# Single and paired edits to a nanobody against a pyridoxamine 5'-phosphate oxidase domain protein

The target is a pyridoxamine 5'-phosphate oxidase N-terminal domain-containing protein from Chloroflexota.

Target sequence: MAKMNAREMATFLEGSHIANLVTLYPDGTPHIAPIWYEFRENMFLMFTPSNSRKLQNLAIDNRASISIASYDEPYRYVVAEGYISLDEQSFEAIGLRIATRYRGSQKGEAFVNQLRDEYKMVTLMLSPERLITYKAA

Starting nanobody, numbered sequentially along the chain: QVQLVESGGGLVQAGGSLRLSCAASGSIFGVLNSGWYRQAPGKQRELVATIFSGGSTIYADSVKGRFTISRDNAKNTVYLQMNSLKPEDTAVYYCRHQIKRGRRVKFYWGQGTQVTVSS

In silico complex, binder last:
């Protein structure tokens, strides 16, 4: 059982895995939600509606963790612990890139348009302080 | 040790304005976010506004459009500009910093300042 090196981790993270994002309720209880992501420039980029529980939690405590694991063999995972910052201006570009990776160009664009029409969207940027990686033999 | 000192509270007529300040003393680096909270008698303390280190802000729905949070990093001071005040805004207002110390996160609270809005 071994850790991934930086190249292996970057390659793994290019996959369209479903991540789990952990934020903290005001009383410190963990909240966990599935989320799409992009790993770019040593940050995990995500998006969420501005009225989401995730954003309410982050307004009080911006500590977060993200867990990304393979669905099938060979098993791999990355866990990042760090702090989230927000950007309200970048959703169009970042949301489209993420949604295109998971849904393809046509469906991805339609999804981003639907979200923009229904919600005020915010970009989340998780800066890792600690990375934990695993690869099965 | 970090100490937070709030000022700017008091009594004001409905429709009026107040500006709250929260100055930090002591060693203050690694601030992740700063915020204002309030507690009215018989109610739970609630978030009013948060400002992140990068400048993004979040407001409670009840104050959106009327209150503005800001921060002067050079002075280690966070502000709450409160406009169009209503009697429902009457509460003790607390500032808070979330600060990273090495691997630990600590929360530092002010002692609170009373805001009373008369009708």
């Amino acid at each position: 059982m071994a850790k991934m090196n930086a190249r292996e981790m970057a390659t793994f993270l290019e996959g369209s895995h479903i991540a789990n994002l952990v934020t903290l309720y005001p009383d410190g209880t963990p909240h966990i939600a599935p989320i799409w992501y992009e790993f770019r420039e040593n940050m995990f980029l995500m998006f969420t509606p501005s009225n989401s529980r995730k954003l309410q939690n982050l307004a009080i405590d911006n500590r977060a963790s993200i867990s990304i694991a393979s669905y099938d063999e060979p098993y791999r995972y990355v866990v990042a612990e760090g702090y989230i910052s927000l950007d309200e201006q970048s959703f169009e570009a970042i949301g489209l890139r993420i949604a295109t990776r998971y849904r393809g160009s046509q469906k991805g664009e339609a999804f981003v348009n639907q979200l923009r029409d229904e919600y005020k969207m915010v970009t989340l940027m998780l800066s890792p302080e600690r990375l934990i990686t695993y690869k099965a033999a | 040790q970090v100490q937070l000192v709030e000022s700017g509270g008091g009594l004001v007529q409905a429709g009026g304005s107040l500006r709250l300040s929260c100055a930090a003393s002591g060693s203050i680096f690694g601030v992740l976010n700063s915020g204002w909270y309030r507690q009215a008698p018989g109610k739970q303390r609630e978030l009013v506004a948060t400002i992140f280190s990068g400048g993004s802000t979040i407001y409670a729905d009840s104050v959106k459009g009327r209150f503005t949070i800001s921060r002067d990093n050079a002075k280690n001071t966070v502000y709450l500009q409160m406009n169009s005040l209503k009697p429902e805004d009457t509460a003790v207002y607390y500032c808070r910093h979330q600060i990273k110390r090495g691997r630990r996160v600590k929360f530092y609270w002010g002692q609170g300042t009373q805001v009373t809005v008369s009708s």

Every structure, gain, loss and neutral result described here is computed rather than measured.

## Round 1: L32F

L32F enlarges the binder's Leu32, a CDR1 residue that rests against the target's Tyr83. The result is a large predicted loss, and the starting design is kept. The variant has no reliable docked position, perhaps because a rigid ring cannot fit where leucine does.

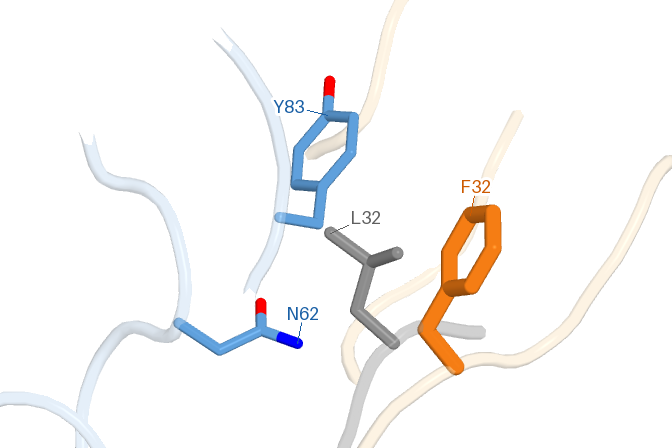
L32F near target Asn62 and Tyr83, superposed on the earlier pose, with the old side chain gray, the new one orange and target residues blue. In every panel, a dashed line is a polar contact in that particular model; the text goes by what most predictions agree on, which may be fewer bonds.

## Round 2: R103L and V105S

Both edits fall in CDR3, where Arg103 has no consistent partner and Val105 lies against the target's Arg63 and Tyr83. The pair is predicted to strengthen binding and is carried forward.

Leu103 now meets target Glu81, Glu129 and Arg130, while Ser105 only grazes Asp61, Arg63 and Tyr83. The backbones of binder Gly102 and Arg104 gain hydrogen bonds to that tyrosine. The loop may be settling closer to the target's strands, although this round cannot divide the credit between the edits.

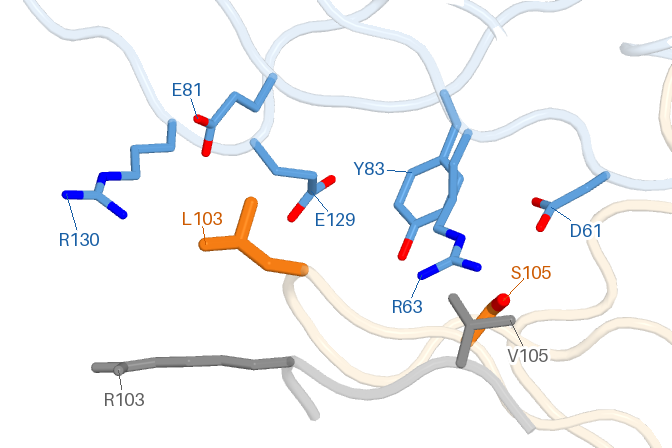
R103L and V105S with target Asp61, Arg63, Glu81, Tyr83, Glu129 and Arg130.

## Round 3: L103Y

L103Y puts an aromatic ring in place of the leucine touching target Glu81, Glu129 and Arg130. This variant is predicted to bind worse than the best design so far, so leucine stays. The tyrosine merely brushes target Tyr83 and Arg130, suggesting that the site suits a more compact side chain.

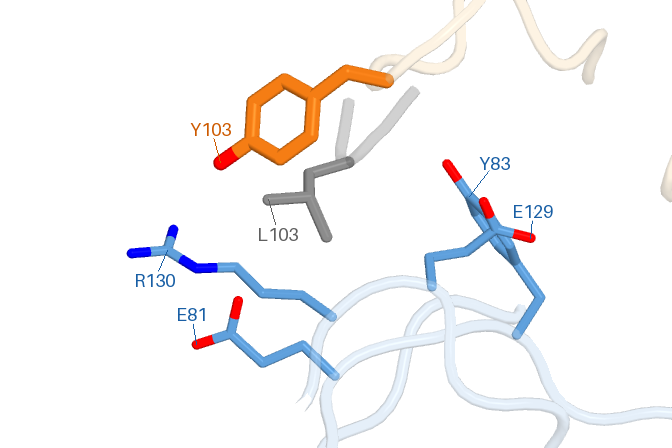
L103Y with target Glu81, Tyr83, Glu129 and Arg130.

## Round 4: K100E

K100E reverses the charge of CDR3 Lys100, which lies against target Tyr83 and forms a salt bridge with Glu129. By the model, the variant is far less likely to bind, and it is dropped. No dependable complex emerges, plausibly because an attractive charge pair becomes two repelling carboxylates.

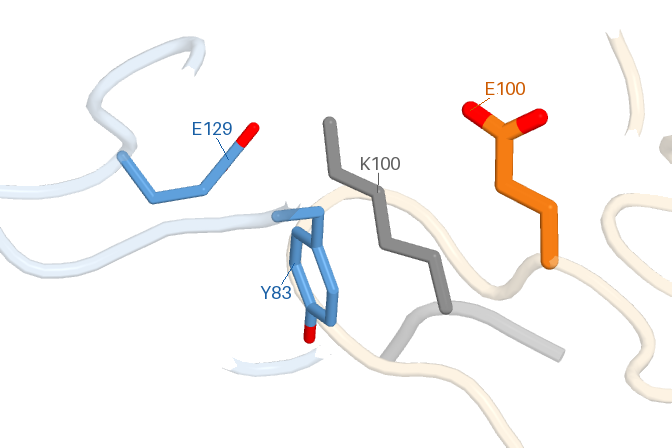
K100E near target Tyr83 and Glu129, superposed on the earlier pose.

## Round 5: S105V

S105V restores the original valine where the binder's serine lightly touches target Asp61, Arg63 and Tyr83. A large predicted loss follows, and serine is retained. The model can no longer place the nanobody with confidence. Serine therefore matters in this version of the loop despite its faint contacts, possibly because a branched side chain crowds the approach to the target.

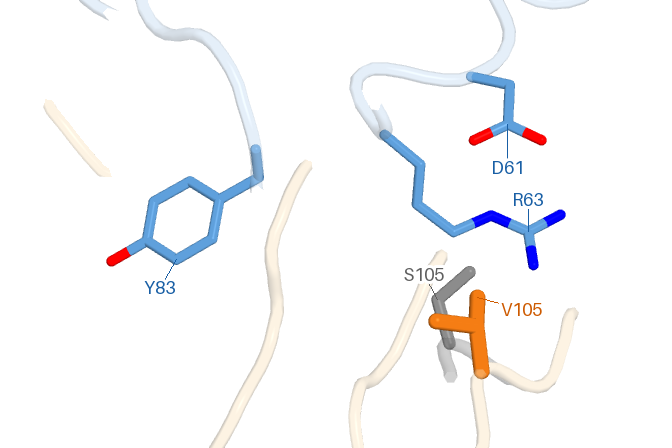
S105V with target Asp61, Arg63 and Tyr83.

## Round 6: L103I

L103I moves the branch point of the side chain that meets target Glu81, Glu129 and Arg130. Predicted binding is essentially unchanged, and leucine remains. Isoleucine keeps the latter two partners, while binder Gln98 stops packing against target Asp61. The exact branching at position 103 seems unimportant.

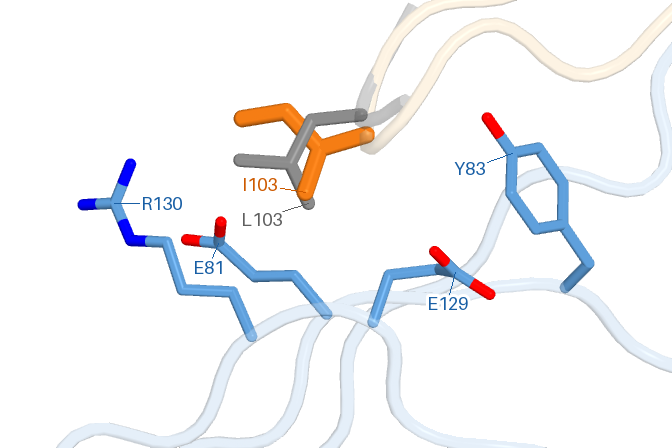
L103I with target Glu81, Tyr83, Glu129 and Arg130.

## Round 7: G102Y

G102Y adds a bulky side chain to CDR3 Gly102, whose backbone hydrogen-bonds to target Tyr83. The edit is predicted to weaken binding sharply and is discarded. That bond disappears, the new ring only skims target Glu129, and binder Ile58 loses touch with target Leu55. Glycine probably permits a backbone shape that tyrosine adopts poorly.

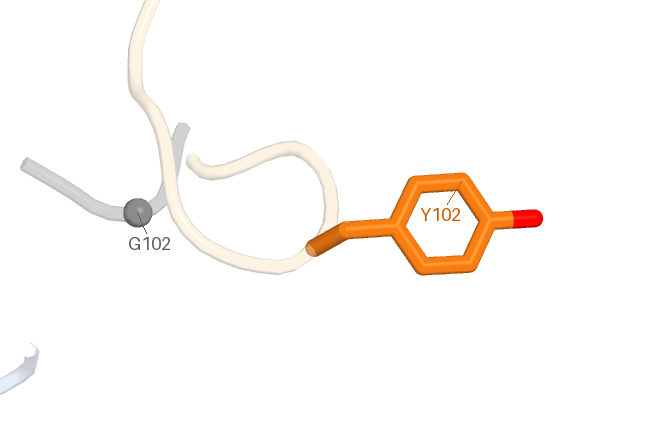
G102Y, with the old binder superposed on the new pose and no target residue near enough to draw.

## Round 8: Q98N

Q98N shortens CDR3 Gln98, which hydrogen-bonds to target Asp61 and to the backbone of Asn62. The variant is predicted to bind far worse, so glutamine stays. Its placement on the target is uncertain. Asparagine offers the same amide but, being one methylene shorter, may not reach both partners.

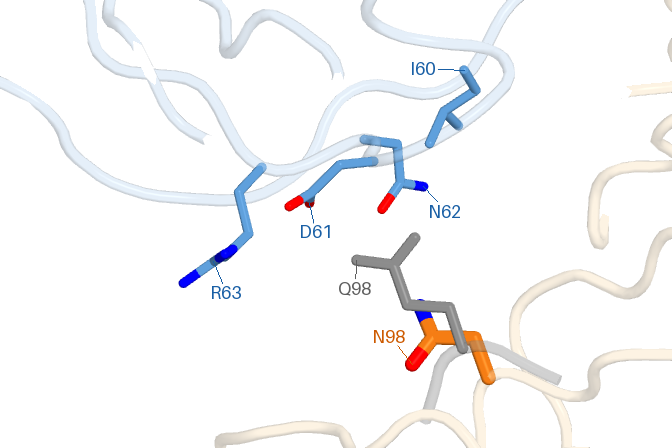
Q98N near target Ile60, Asp61, Asn62 and Arg63, superposed on the earlier pose.

## Round 9: L103I and S105F

These edits replace the leucine against target Glu81, Glu129 and Arg130 and the serine near Asp61, Arg63 and Tyr83. Together they give a large predicted loss, and neither is kept. No convincing pose is found. Because L103I alone is neutral, phenylalanine is the likelier cause, consistent with limited room at position 105.

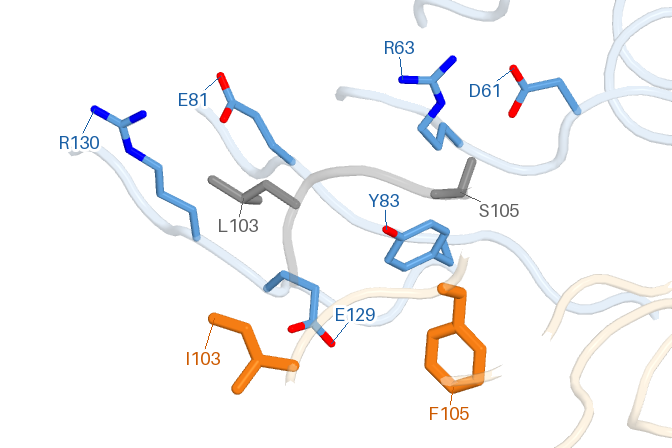
L103I and S105F near target Asp61, Arg63, Glu81, Tyr83, Glu129 and Arg130, superposed on the earlier pose.

## Round 10: Q98W and F107Q

Q98W replaces the glutamine bonded to target Asp61 and Asn62, and F107Q removes a CDR3 ring that leans on Asp61. The model finds this variant much less likely to bind, and both edits are dropped. The docking is again unreliable. Losing the glutamine's hydrogen bonds could explain this, but the effect of F107Q cannot be separated.

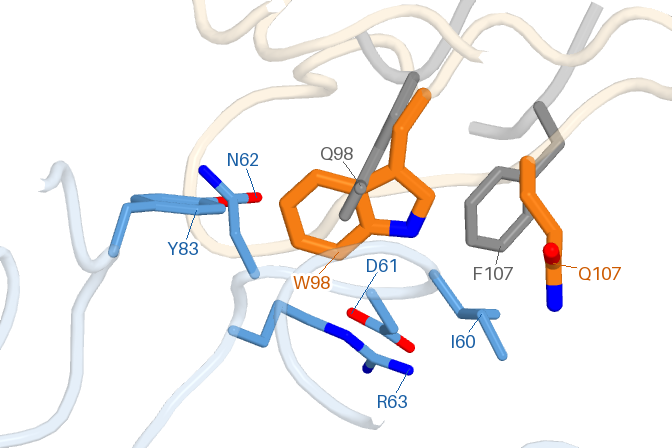
Q98W and F107Q with target Ile60, Asp61, Asn62, Arg63 and Tyr83.

## Round 11: N33I

N33I makes CDR1 Asn33 nonpolar where it grazes target Leu58, Ala59, Ile60 and Asn62. The outcome is a predicted gain, and the variant becomes the best design so far.

Ile33 packs against target Ile60 and Asn62, probably filling the space at the helix end better than a polar amide does. Binder Leu32 also reaches Asn62, and the Leu103 backbone bonds to target Tyr83. CDR2 gives up some contact: Phe52 leaves target Asn62, Ile58 leaves Leu86, and Ser56 loses its hydrogen bond to the Leu86 backbone.

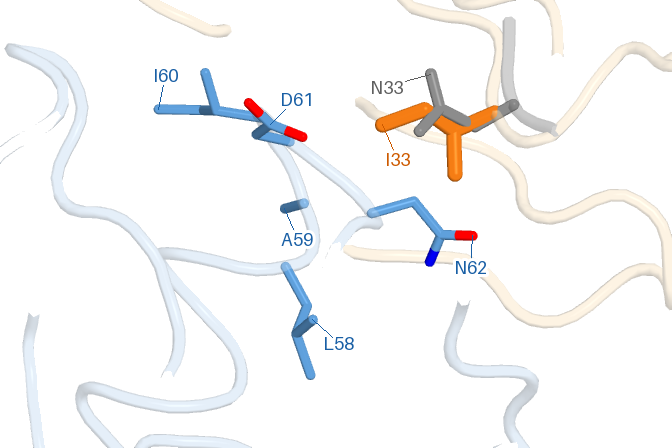
N33I with target Leu58, Ala59, Ile60, Asp61 and Asn62.

## Round 12: S56Y

S56Y enlarges CDR2 Ser56, which now touches only target Leu86. The edit is predicted to strengthen binding and is carried forward. Tyrosine spans target Leu55, Leu86, Glu88 and Val122. Its broad ring likely covers a mostly hydrophobic patch between helix and strands that serine leaves exposed.

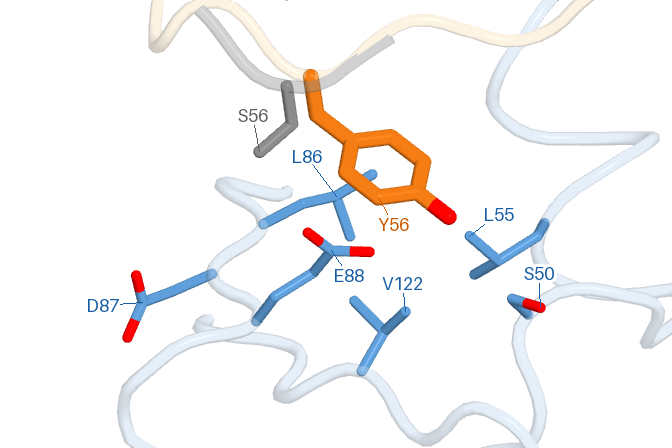
S56Y with target Ser50, Leu55, Leu86, Asp87, Glu88 and Val122.

## Round 13: L103V

L103V trims the leucine that now packs against target Glu129 and Arg130 and bonds to Tyr83 through its backbone. The model sees no clear difference, so leucine is kept. Valine preserves all these interactions, suggesting that the extra carbon adds little.

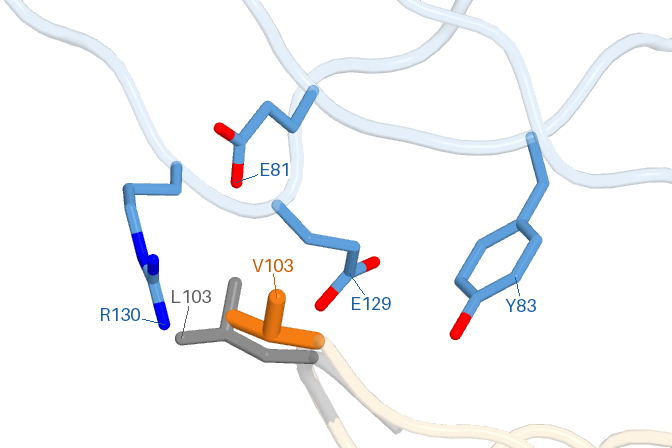
L103V with target Glu81, Tyr83, Glu129 and Arg130.

## Round 14: F52N

F52N substitutes a small amide for CDR2 Phe52, which sits against target Leu58, Ala59 and Leu86. The predicted loss is large, and phenylalanine stays.

Asn52 scarcely reaches Leu86. Binder Ile33 and Leu103 pick up target Asp61 and Glu81 respectively, and Gln98 trades packing on Asn62 for another hydrogen bond to it. These shifts apparently cannot make up for uncovering a nonpolar surface.

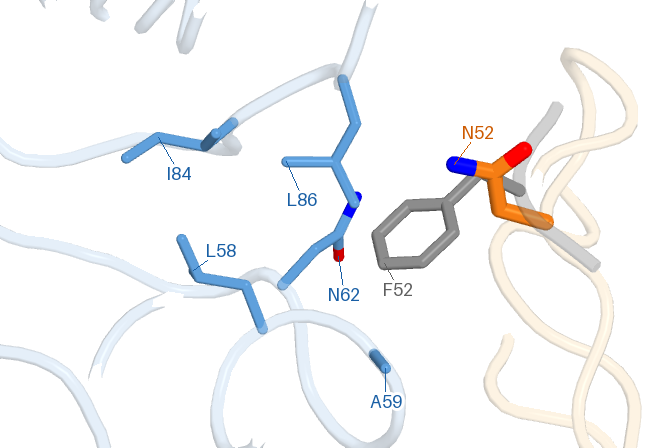
F52N with target Leu58, Ala59, Asn62, Ile84 and Leu86.

## Round 15: L103T

L103T introduces a small polar residue where leucine meets target Glu129 and Arg130. Predicted binding stays about level, and the edit is not adopted. Threonine loses both contacts but keeps the backbone bond to target Tyr83. In this design, the backbone at position 103 may matter more than side-chain packing.

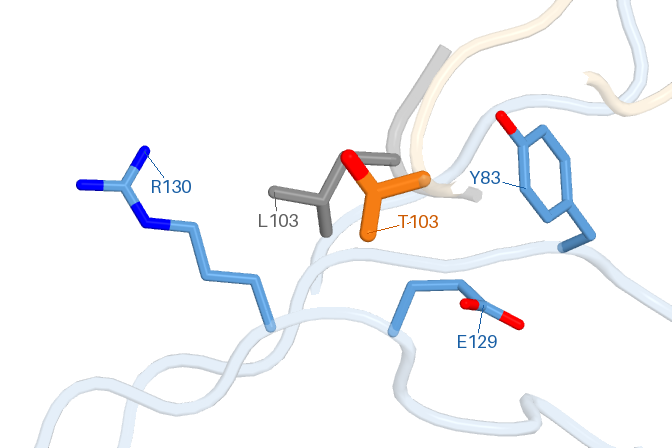
L103T with target Tyr83, Glu129 and Arg130.

## Round 16: F107Y

F107Y adds a hydroxyl to the binder ring resting on target Asp61. There is neither a clear predicted gain nor a loss, so phenylalanine remains. A hydrogen bond to Asp61 replaces the packing, and the two interactions may be of similar worth.

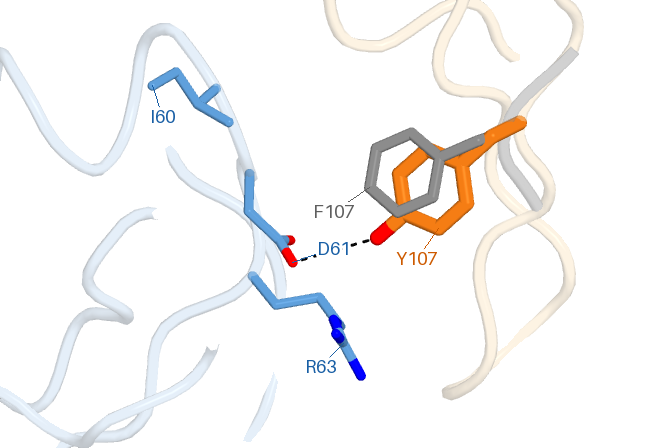
F107Y with target Ile60, Asp61 and Arg63.

## Round 17: Y56T and F107Y

Y56T shrinks the tyrosine covering target Leu55, Leu86, Glu88 and Val122, while F107Y again alters the ring on Asp61. The combination is predicted to bind worse and is not kept.

Thr56 bonds to the target's Leu86 backbone and touches Leu86 and Glu88, but misses Leu55 and Val122. Tyr107 bonds to target Asp61 and Arg63, and binder Leu103 loses its backbone bond to Tyr83. Since F107Y alone is neutral, reduced hydrophobic coverage at position 56 is the likelier explanation.

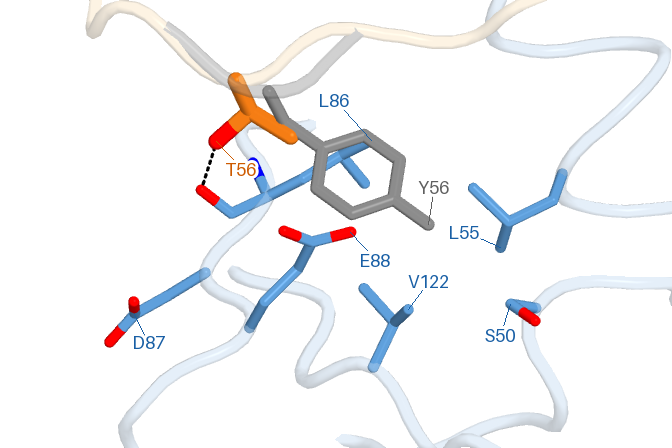
Y56T with target Ser50, Leu55, Leu86, Asp87, Glu88 and Val122.

## The best design and what the target favors

The best design overall comes from round 12 and carries N33I, S56Y, R103L and V105S. It has a confidently modelled interface and is predicted to bind far better than the starting nanobody.

Final sequence: QVQLVESGGGLVQAGGSLRLSCAASGSIFGVLISGWYRQAPGKQRELVATIFSGGYTIYADSVKGRFTISRDNAKNTVYLQMNSLKPEDTAVYYCRHQIKRGLRSKFYWGQGTQVTVSS

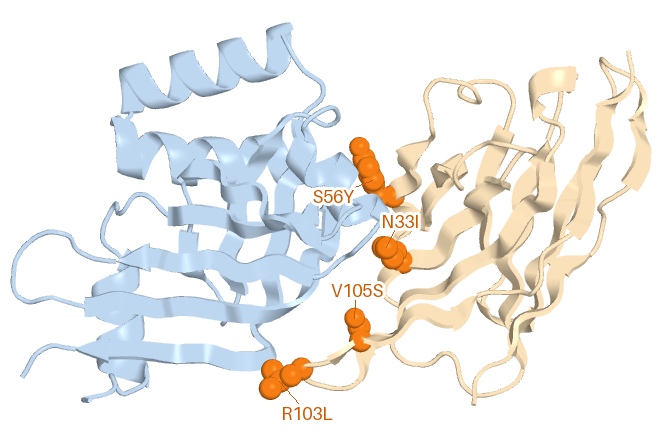
The final complex, with the target pale blue, the binder pale orange and side chains that differ from the start as orange spheres.

The predictions favor hydrophobic coverage of the target's helix and adjoining strands. Binder Phe52 and Tyr56 supply rings over target Leu55, Leu58, Ala59, Leu86 and Val122, while Ile33 meets target Ile60 and Asn62 and Leu32 meets Tyr83. Binder Thr50 and Arg96, never varied, bond to the backbone of target Ala59 and Ile60.

In CDR3, the predictions favor glutamine at 98 to reach target Asp61 and Asn62, and a positive charge at 100 opposite Glu129. Gly102 and Ser105 appear to let the loop backbone approach target Tyr83. Position 103 accepts leucine, isoleucine, valine or threonine, and 107 accepts phenylalanine or tyrosine.

The changes to avoid, by the model, are aromatic rings at binder positions 32, 102 and 103, larger side chains at 105, a shorter amide at 98, a negative charge at 100, and small polar residues at 52 or 56.